The binder covered a mostly β-stranded surface of an SHSP domain-containing protein from Pentapetalae, where two stretches of the target chain offered backbone groups, hydrophobic side chains and charges of both signs.

Target sequence: MDVVESERNYVLTVEVPGVSSKDIRVEVSDQKLTVMGMRRAWKVSAFSNESIMSYHKREITQGPYQITWPLPTNVNKDRVSAEFVEGFLQIIVPKL

Starting binder, a 92-residue minibinder: SDTRLFIFFLPYPRRRDGSRRAARRALARAERVMRRFLRATARRAGYLGYRFRINPRRGLLTAYVPVLASALDPEARRELDRLRARFERALA

This is the structural model for those sequences.
């Protein structure tokens, strides 16, 4: 995650390759901004309705993830906005 | 007061030659879901409203749902999970 400060905003950029926008959620409290999501494995049954006999390699990370950023005190958290663009989540946190 | 802002990302089917119509349809459906949710959960005082932003070029509706932190118990979190599921069904 990158955090860039400009004159009027903080801009957060989170790389979320292979994660669907429907699996991402952002929560903003007075103290922190949290990005939560789920990395899902491909369902093997989607290919052929066959059962798994064995794994020859199993290296793809899956499961819940969470990234937290402590909010500065000079932000307008009611005006936070977020956009999801092609594997990147951009969050704009305006200053007061 | 401590407010928790929930942000949901809700893709909807985009049409090549009807982008504004698809956006209006998605917004209307999301509005219906959200208003029904607020009526169904009216006894809980902690749901503070909502707003939507829509990007017709990307076929993405973003929902902003502020919730009073003191009302955010496990049942409220289950309600928000069900709300997300209802959005997904309505926008499919």
């Amino acid at each position: 995650m990158d955090v860039v400060e400009s004159e009027r905003n903080y801009v957060l950029t989170v790389e979320v390759p292979g994660v669907s926008s429907k699996d991402i959620r952002v929560e903003v409290s007075d103290q922190k901004l949290t990005v939560m999501g789920m990395r899902r494995a491909w369902k093997v049954s989607a290919f052929s309705n066959e059962s798994i006999m064995s794994y020859h390699k199993r290296e793809i990370t899956q499961g819940p993830y969470q990234i937290t950023w402590p909010l500065p005190t000079n932000v307008n958290k009611d005006r936070v906005s977020a956009e999801f663009v092609e594997g990147f989540l951009q969050i704009i946190v305006p200053k007061l | 007061s401590d407010t928790r802002l929930f942000i949901f990302f809700l893709p909807y089917p985009r049409r090549r030659d009807g982008s504004r119509r698809a956006a209006r349809r998605a917004l209307a459906r999301a509005e219906r879901v959200m208003r029904r949710f607020l009526r169904a959960t009216a006894r809980r005082a902690g749901y503070l409203g909502y707003r939507f932003r829509i990007n017709p070029r990307r076929g993405l509706l973003t929902a902003y749902v502020p919730v009073l932190a003191s009302a955010l118990d496990p049942e409220a979190r289950r309600e928000l999970d069900r709300l997300r599921a209802r959005f997904e069904r309505a926008l499919a």

One stretch ran from target S21 to Q31, the other from K77 to L89. The binder's first strand lay along the former, with binder L5 and I7 making backbone hydrogen bonds to target V28 and V26. Its second and third strands faced the latter, and its second helix formed salt bridges with target R25 and E27. All structures and outcomes here were computed, so they are predictions of binding and not measurements.

## Design 1: the second strand

R51→L ranked far worse than the starting binder. Binder R51 had only grazed target D78 and V80, yet with leucine the complex could no longer be placed reliably. Such light contacts did not explain so large an effect.

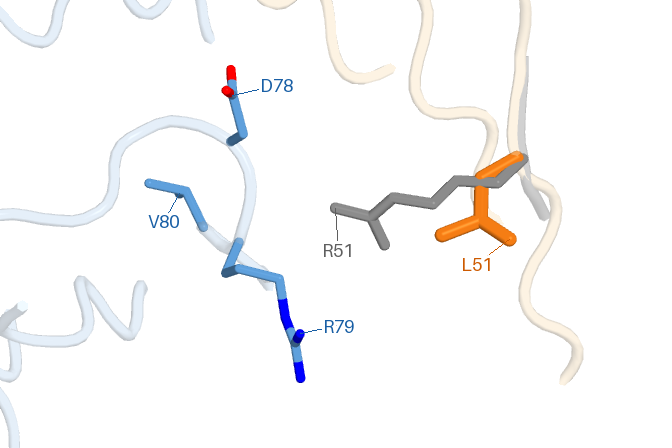
R51→L beside target D78, R79 and V80, with the old side chain gray, the new one orange and target residues blue. Here and below, any dashes link polar atoms that lie close in one sampled model; the text goes by what most predictions agree on, which may be fewer bonds.

## Design 2: opposite target R25

F8→R was predicted to bind better and became the running best. Binder F8 had rested against target R25. Arginine kept that contact, despite the matching charge, and added a hydrogen bond to the backbone of target V26. Binder F9 also reached target F84, while binder D81 lost its salt bridge to target R25. The new contacts may have outweighed the electrostatic cost.

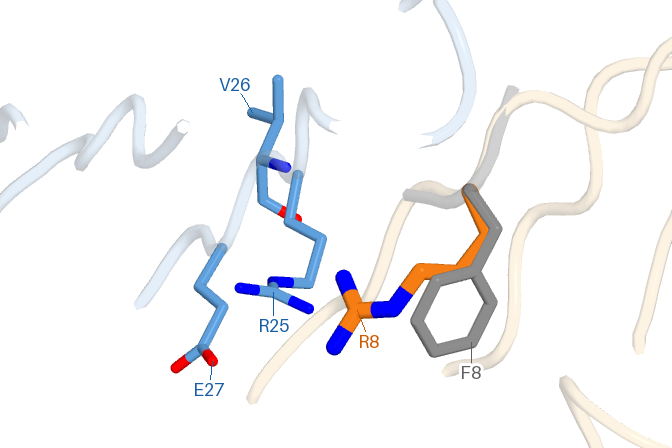
F8→R with target R25, V26 and E27.

## Design 3: three strands and a loop

R8→H, R53→Y, R58→A and Y64→H together underperformed the running best in silico by a wide margin. Binder H8 gave up the contacts with target R25 and V26, and A58 lost a faint one with target V85. Binder Y64 had touched target S81 and hydrogen-bonded to the A82 backbone, whereas H64 bonded to V80. A new bond from binder Y53 to the target D78 backbone did not rescue the set, and no single mutation could be blamed.

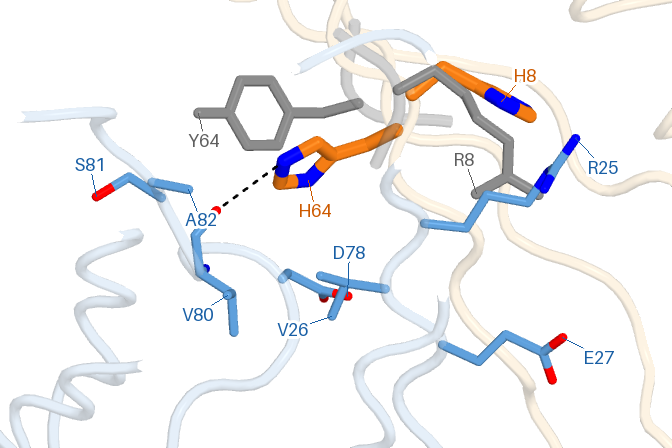
Y64→H and R8→H with target R25–E27, D78 and V80–A82.

## Design 4: the third strand

T62→I ranked about level with the running best and was not kept. Binder T62 had brushed target A82. The larger, nonpolar isoleucine leaned on target E83, while binder F9 lost touch with target V26, an apparently even exchange.

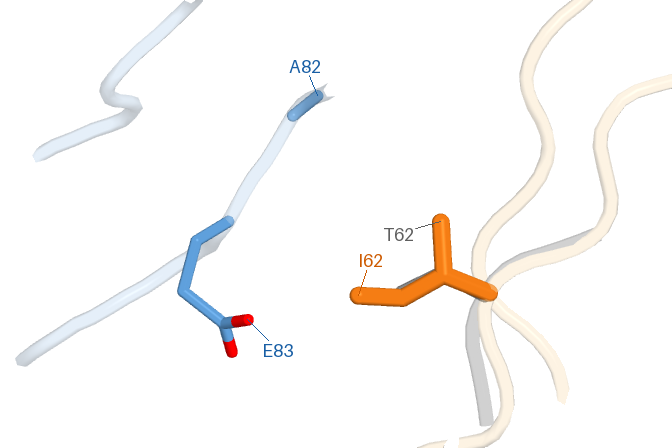
T62→I with target A82 and E83.

## Design 5: opposite target E27

R77→K made no appreciable difference to the ranking. Arginine in the binder's second helix had formed a salt bridge with target E27, which the shorter lysine did not maintain. That bridge therefore seemed dispensable, and the running best stood.

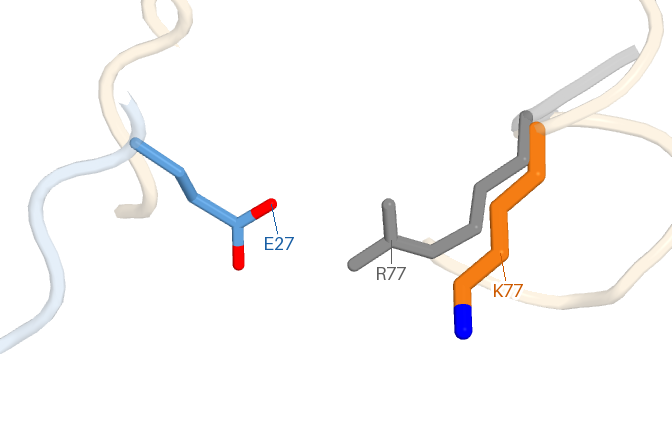
R77→K with target E27.

## Design 6: two loop positions

The calculation favored R57→A with A69→D, and this design became the running best. Neither binder position had a lasting contact with the target before or after. Elsewhere, binder R8 and F9 both lost their contacts with target V26. The pair made the binder less positive, but the contacts did not account for the gain.

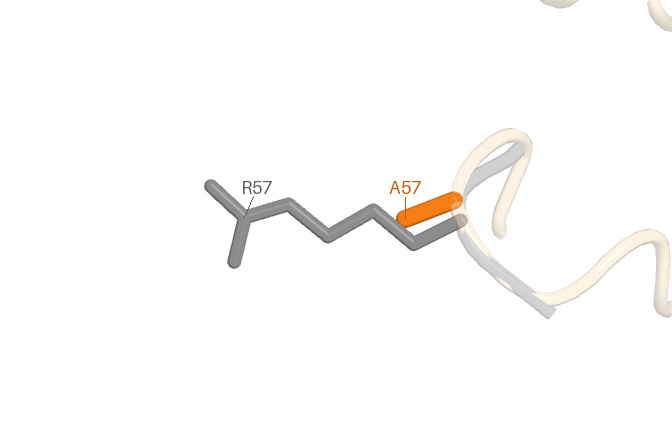
R57→A, with no target residue near enough to be drawn.

## Design 7: opposite target V85 and E86

R58→H was predicted to bind worse. In the running best, this binder loop arginine lay against target V85 and formed a salt bridge with E86. Histidine, shorter and mostly uncharged, kept only the V85 contact. The lost bridge may have contributed, though one substitution could not show that it was required.

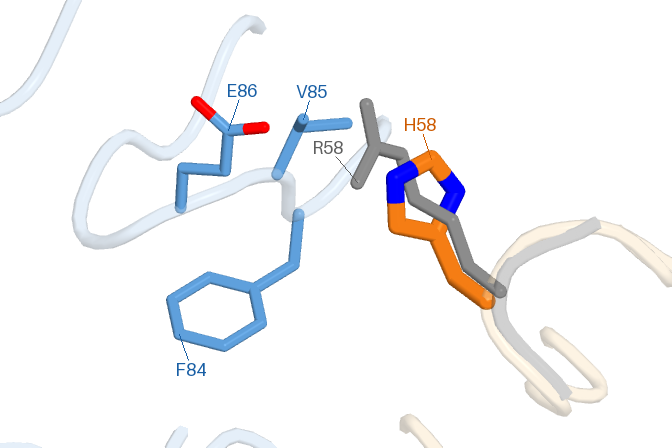
R58→H with target F84, V85 and E86.

## Design 8: both helices

F37→R with R84→E left the ranking essentially unchanged and was set aside. Binder position 37 stayed clear of the target. Binder R84 had skimmed target K22, and glutamate instead formed a salt bridge with target R25. The charges were complementary, but exposed ion pairs compete with water and often yield little.

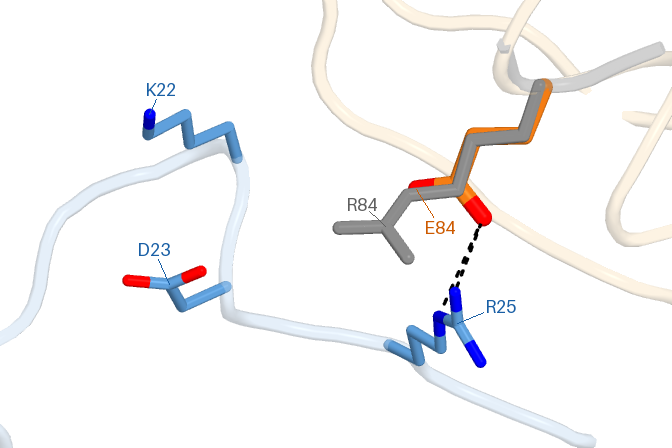
R84→E with target K22, D23 and R25.

## Design 9: the middle of the first strand

I7→M was strongly disfavored by the calculation. Binder I7 sat against target V26 and A82, spanning both stretches. Methionine kept these contacts and the backbone bond to V26, and even reached target S81. The contacts alone did not explain the drop; a compact, β-branched side chain probably suited the strand and this site better than a long, flexible one.

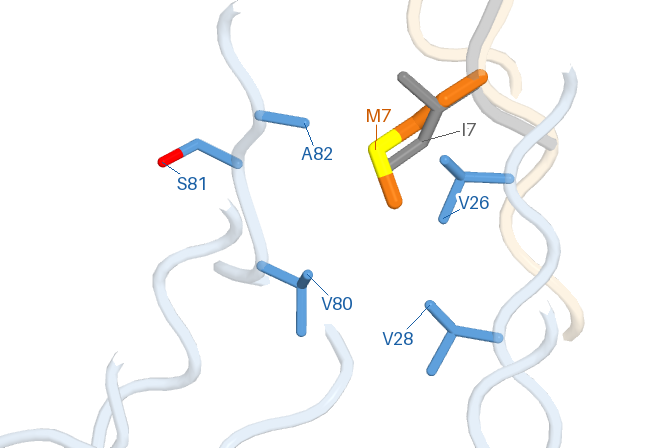
I7→M with target V26, V28 and V80–A82.

## Design 10: leucine beside target R25

R8→L ranked on a par with the running best and was not adopted. Like arginine, leucine at binder position 8 lay along target R25. This suggested that nonpolar contact with the long stem of R25 was enough, and that the earlier gain from F8→R had not depended on a positive charge.

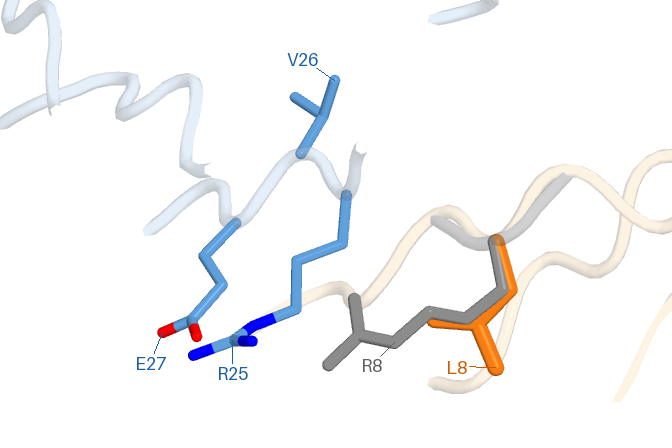
R8→L with target R25, V26 and E27.

## Design 11: the first and third strands

I7→E with L60→M ranked far below the running best. No dependable arrangement of the complex emerged. Binder L60 had only glancing contact with target S21 and F84, while I7 had occupied the nonpolar site between target V26 and A82. Burying a carboxylate there was the likelier cause, although the mutations were not separated.

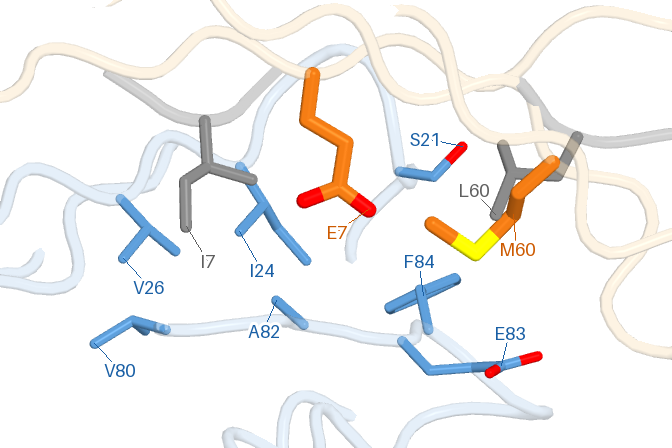
I7→E and L60→M laid onto the earlier design's pose, with target S21, I24, V26, A82 and F84.

## Design 12: position 9

F9→L underperformed in silico. The ring of binder F9 had touched target S21, I24, A82, E83, F84 and L89. Leucine kept S21, I24 and A82 but lost the others, and binder I7 also slipped off target A82. The smaller side chain probably left this largely hydrophobic pocket underfilled.

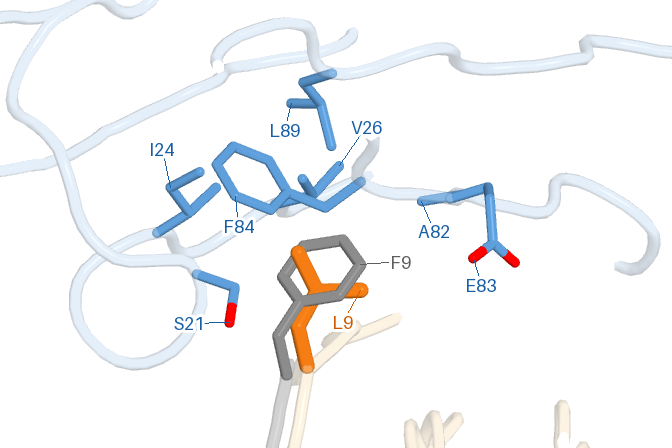
F9→L with target S21, I24, A82, E83, F84 and L89.

## Design 13: two strands and a loop

F6→Y, R8→W, R51→T and R58→M together ranked much as the running best did and were not retained. Binder Y6 and W8 preserved the contacts with target E27 and R25, and T51 stood clear of the target. Binder M58 traded the V85 contact and E86 salt bridge for contact with target F84. In this combination, at least, neither R51 nor R58 was indispensable.

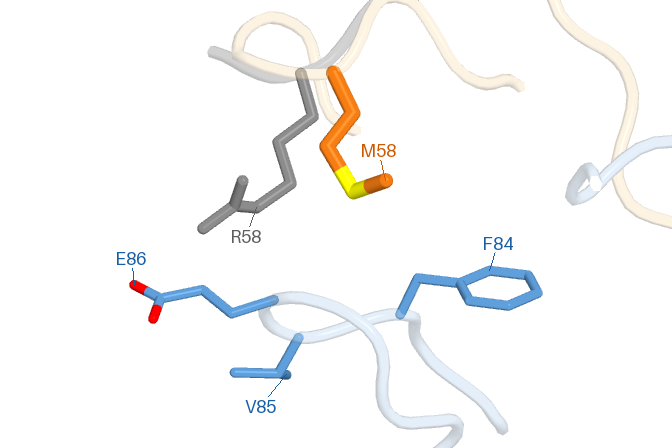
R58→M with target F84, V85 and E86.

## Design 14: along the first strand

Combining L5→M, F6→R, P11→Q and R58→M gave a design predicted to bind far worse. Its placement was too uncertain for new contacts to be read. Binder L5 had paired with the backbone of target V28, F6 had covered target E27, and P11 had lain at the fringe of target S21 and K22. Since M58 had been tolerated in design 13, suspicion fell on the strand mutations as a group.

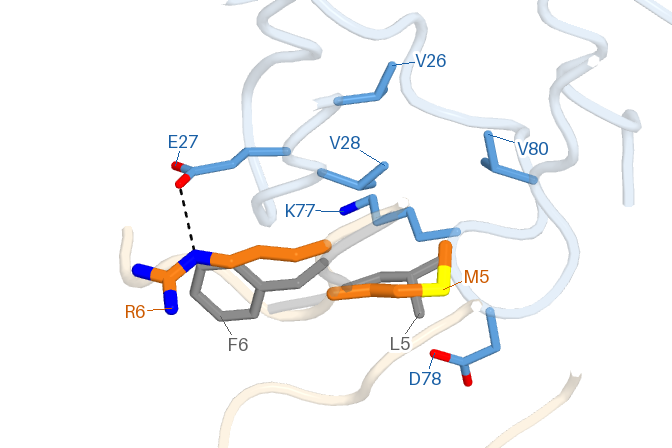
L5→M and F6→R with target V26–V28, K77, D78 and V80.

## Design 15: the first and second strands

The calculation heavily disfavored L5→I, I7→R, F9→W and R51→A in combination. Again it found no trustworthy binding geometry. The mutations replaced both binder residues paired with the target backbone, the ring in the pocket and the peripheral arginine. A charge beside target V26 and a bulkier ring near target F84 were plausible liabilities, but neither was isolated.

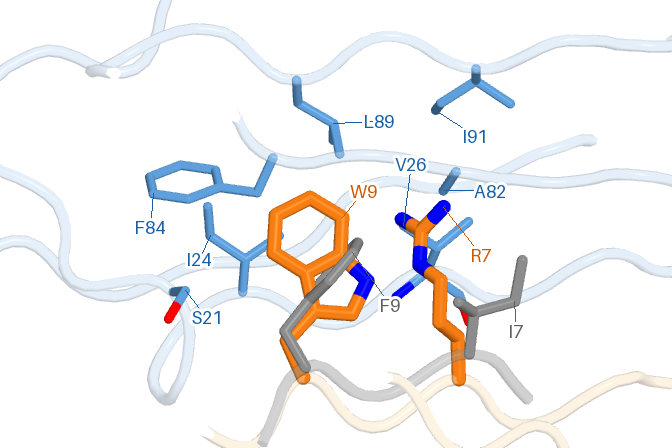
F9→W and I7→R laid onto the earlier design's pose, with target I24, V26, A82, F84 and L89.

## Design 16: positions 7 and 8

I7→Y with R8→K also ranked far worse. The contacts of binder I7 with target V26 and A82, and of R8 with target R25, gave way to an unresolved complex. Position 8 had accepted quite different side chains, so the more likely problem was a tyrosine too large for the site at position 7.

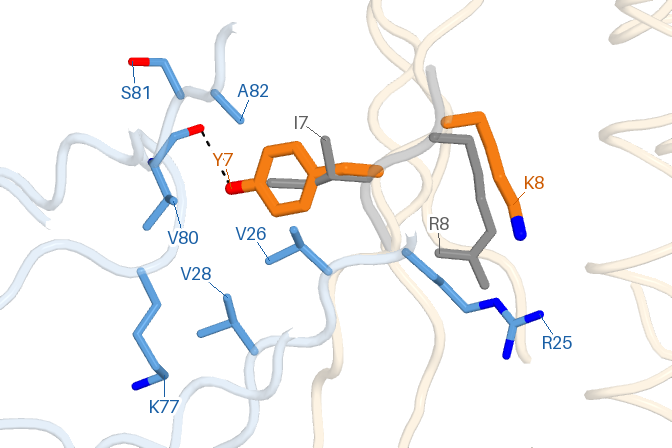
I7→Y and R8→K with target R25, V26, V28 and V80–A82.

## Design 17: the edges of the interface

T3→S, L10→F, R58→E and T62→I jointly outperformed the running best in silico and replaced it. Binder S3 kept the backbone hydrogen bond to target K77 and added a further bond to that residue. Binder F10, like L10, stayed off the target, and I62 only brushed target A82 and E83. Binder E58 kept the V85 contact but faced the matching charge of target E86, confirming that the salt bridge was optional.

Elsewhere, binder R4 settled against target E27, R51 bonded to the target V80 backbone and L60 met target S21. T62→I had been neutral alone, and the gain could not be assigned to one mutation.

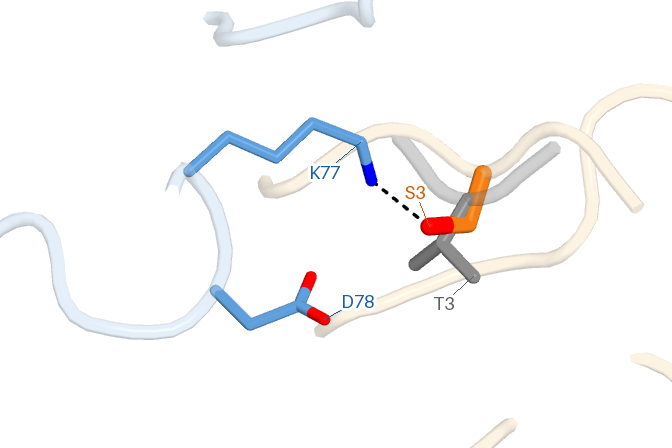
T3→S with target K77 and D78.

## Design 18: the N-terminus and a loop

D2→G with L72→P was predicted to bind far worse. Glycine removed the like-charge encounter between binder D2 and target D30, and binder position 72 remained out of contact. Binder R4 and R77 both let go of target E27, though the R77 bridge had been lost harmlessly before. Glycine and proline alter backbone preferences, so the cause may have been conformational.

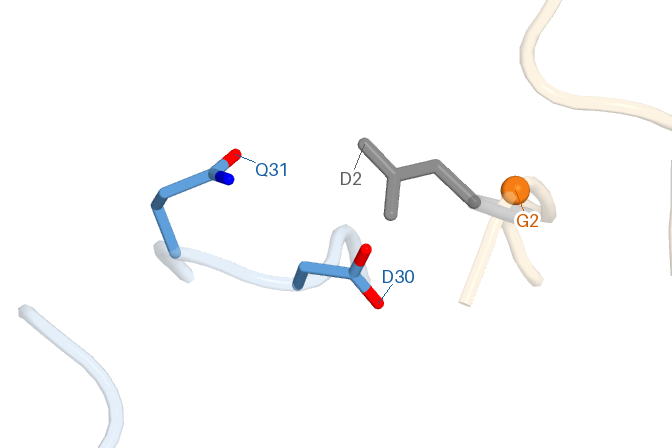
D2→G with target D30 and Q31.

## Design 19: the second helix

R84→E, on its own, ranked no differently from the running best. It turned an unfavorable charge pairing with target R25 into a salt bridge, while binder R77 lost its bridge to target E27. As in design 8, matching this charge brought no net gain, and the mutation was not kept.

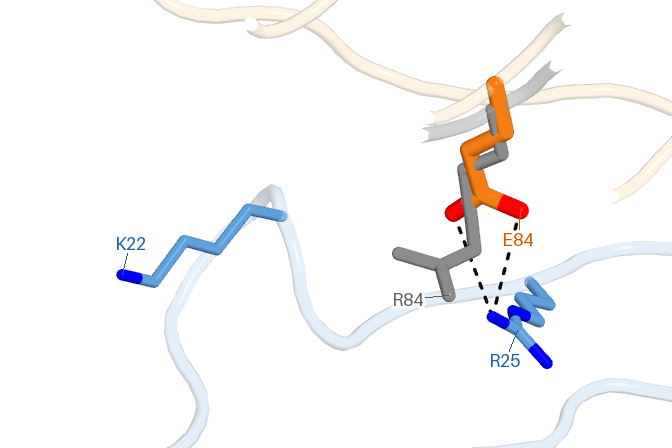
R84→E with target K22 and R25.

## The resulting binder

Design 17 was the overall best. It carried T3→S, F8→R, L10→F, R57→A, R58→E, T62→I and A69→D, ranked far better than the start and had a confidently predicted interface.

Final sequence: SDSRLFIRFFPYPRRRDGSRRAARRALARAERVMRRFLRATARRAGYLGYRFRINPAEGLLIAYVPVLDSALDPEARRELDRLRARFERALA

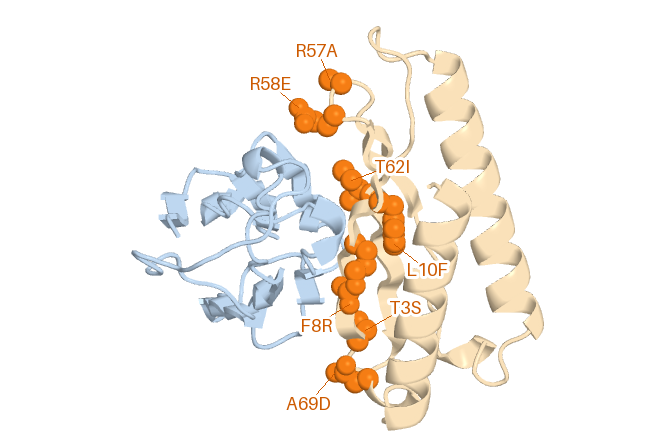
The whole final complex, with the target pale blue, the binder pale orange and side chains that differ from the start as orange spheres.

## What the target wanted

The predictions favored a binder strand paired with the backbone of target V26 and V28 through positions 7 and 5, with closely fitted hydrophobic side chains. Binder position 7 did best with isoleucine between target V26 and A82; every design with a longer, charged or aromatic residue there ranked far worse. Position 9 favored phenylalanine over leucine in the pocket lined by target I24, A82, F84 and L89.

Binder positions 6 and 8 appeared more permissive: an aromatic ring served against target E27, and arginine, leucine or tryptophan along target R25. Hydrogen bonds from binder S3, R51, N55 and Y64 to target K77, V80, E83 and A82, respectively, completed the modelled interface, although their separate contributions were not established.

Peripheral salt bridges were poor guides, since gaining or losing them often left the ranking unchanged. Beyond disturbing positions 7 and 9, the calculations argued against leucine at binder position 51, histidine at 58, and glycine at 2 combined with proline at 72.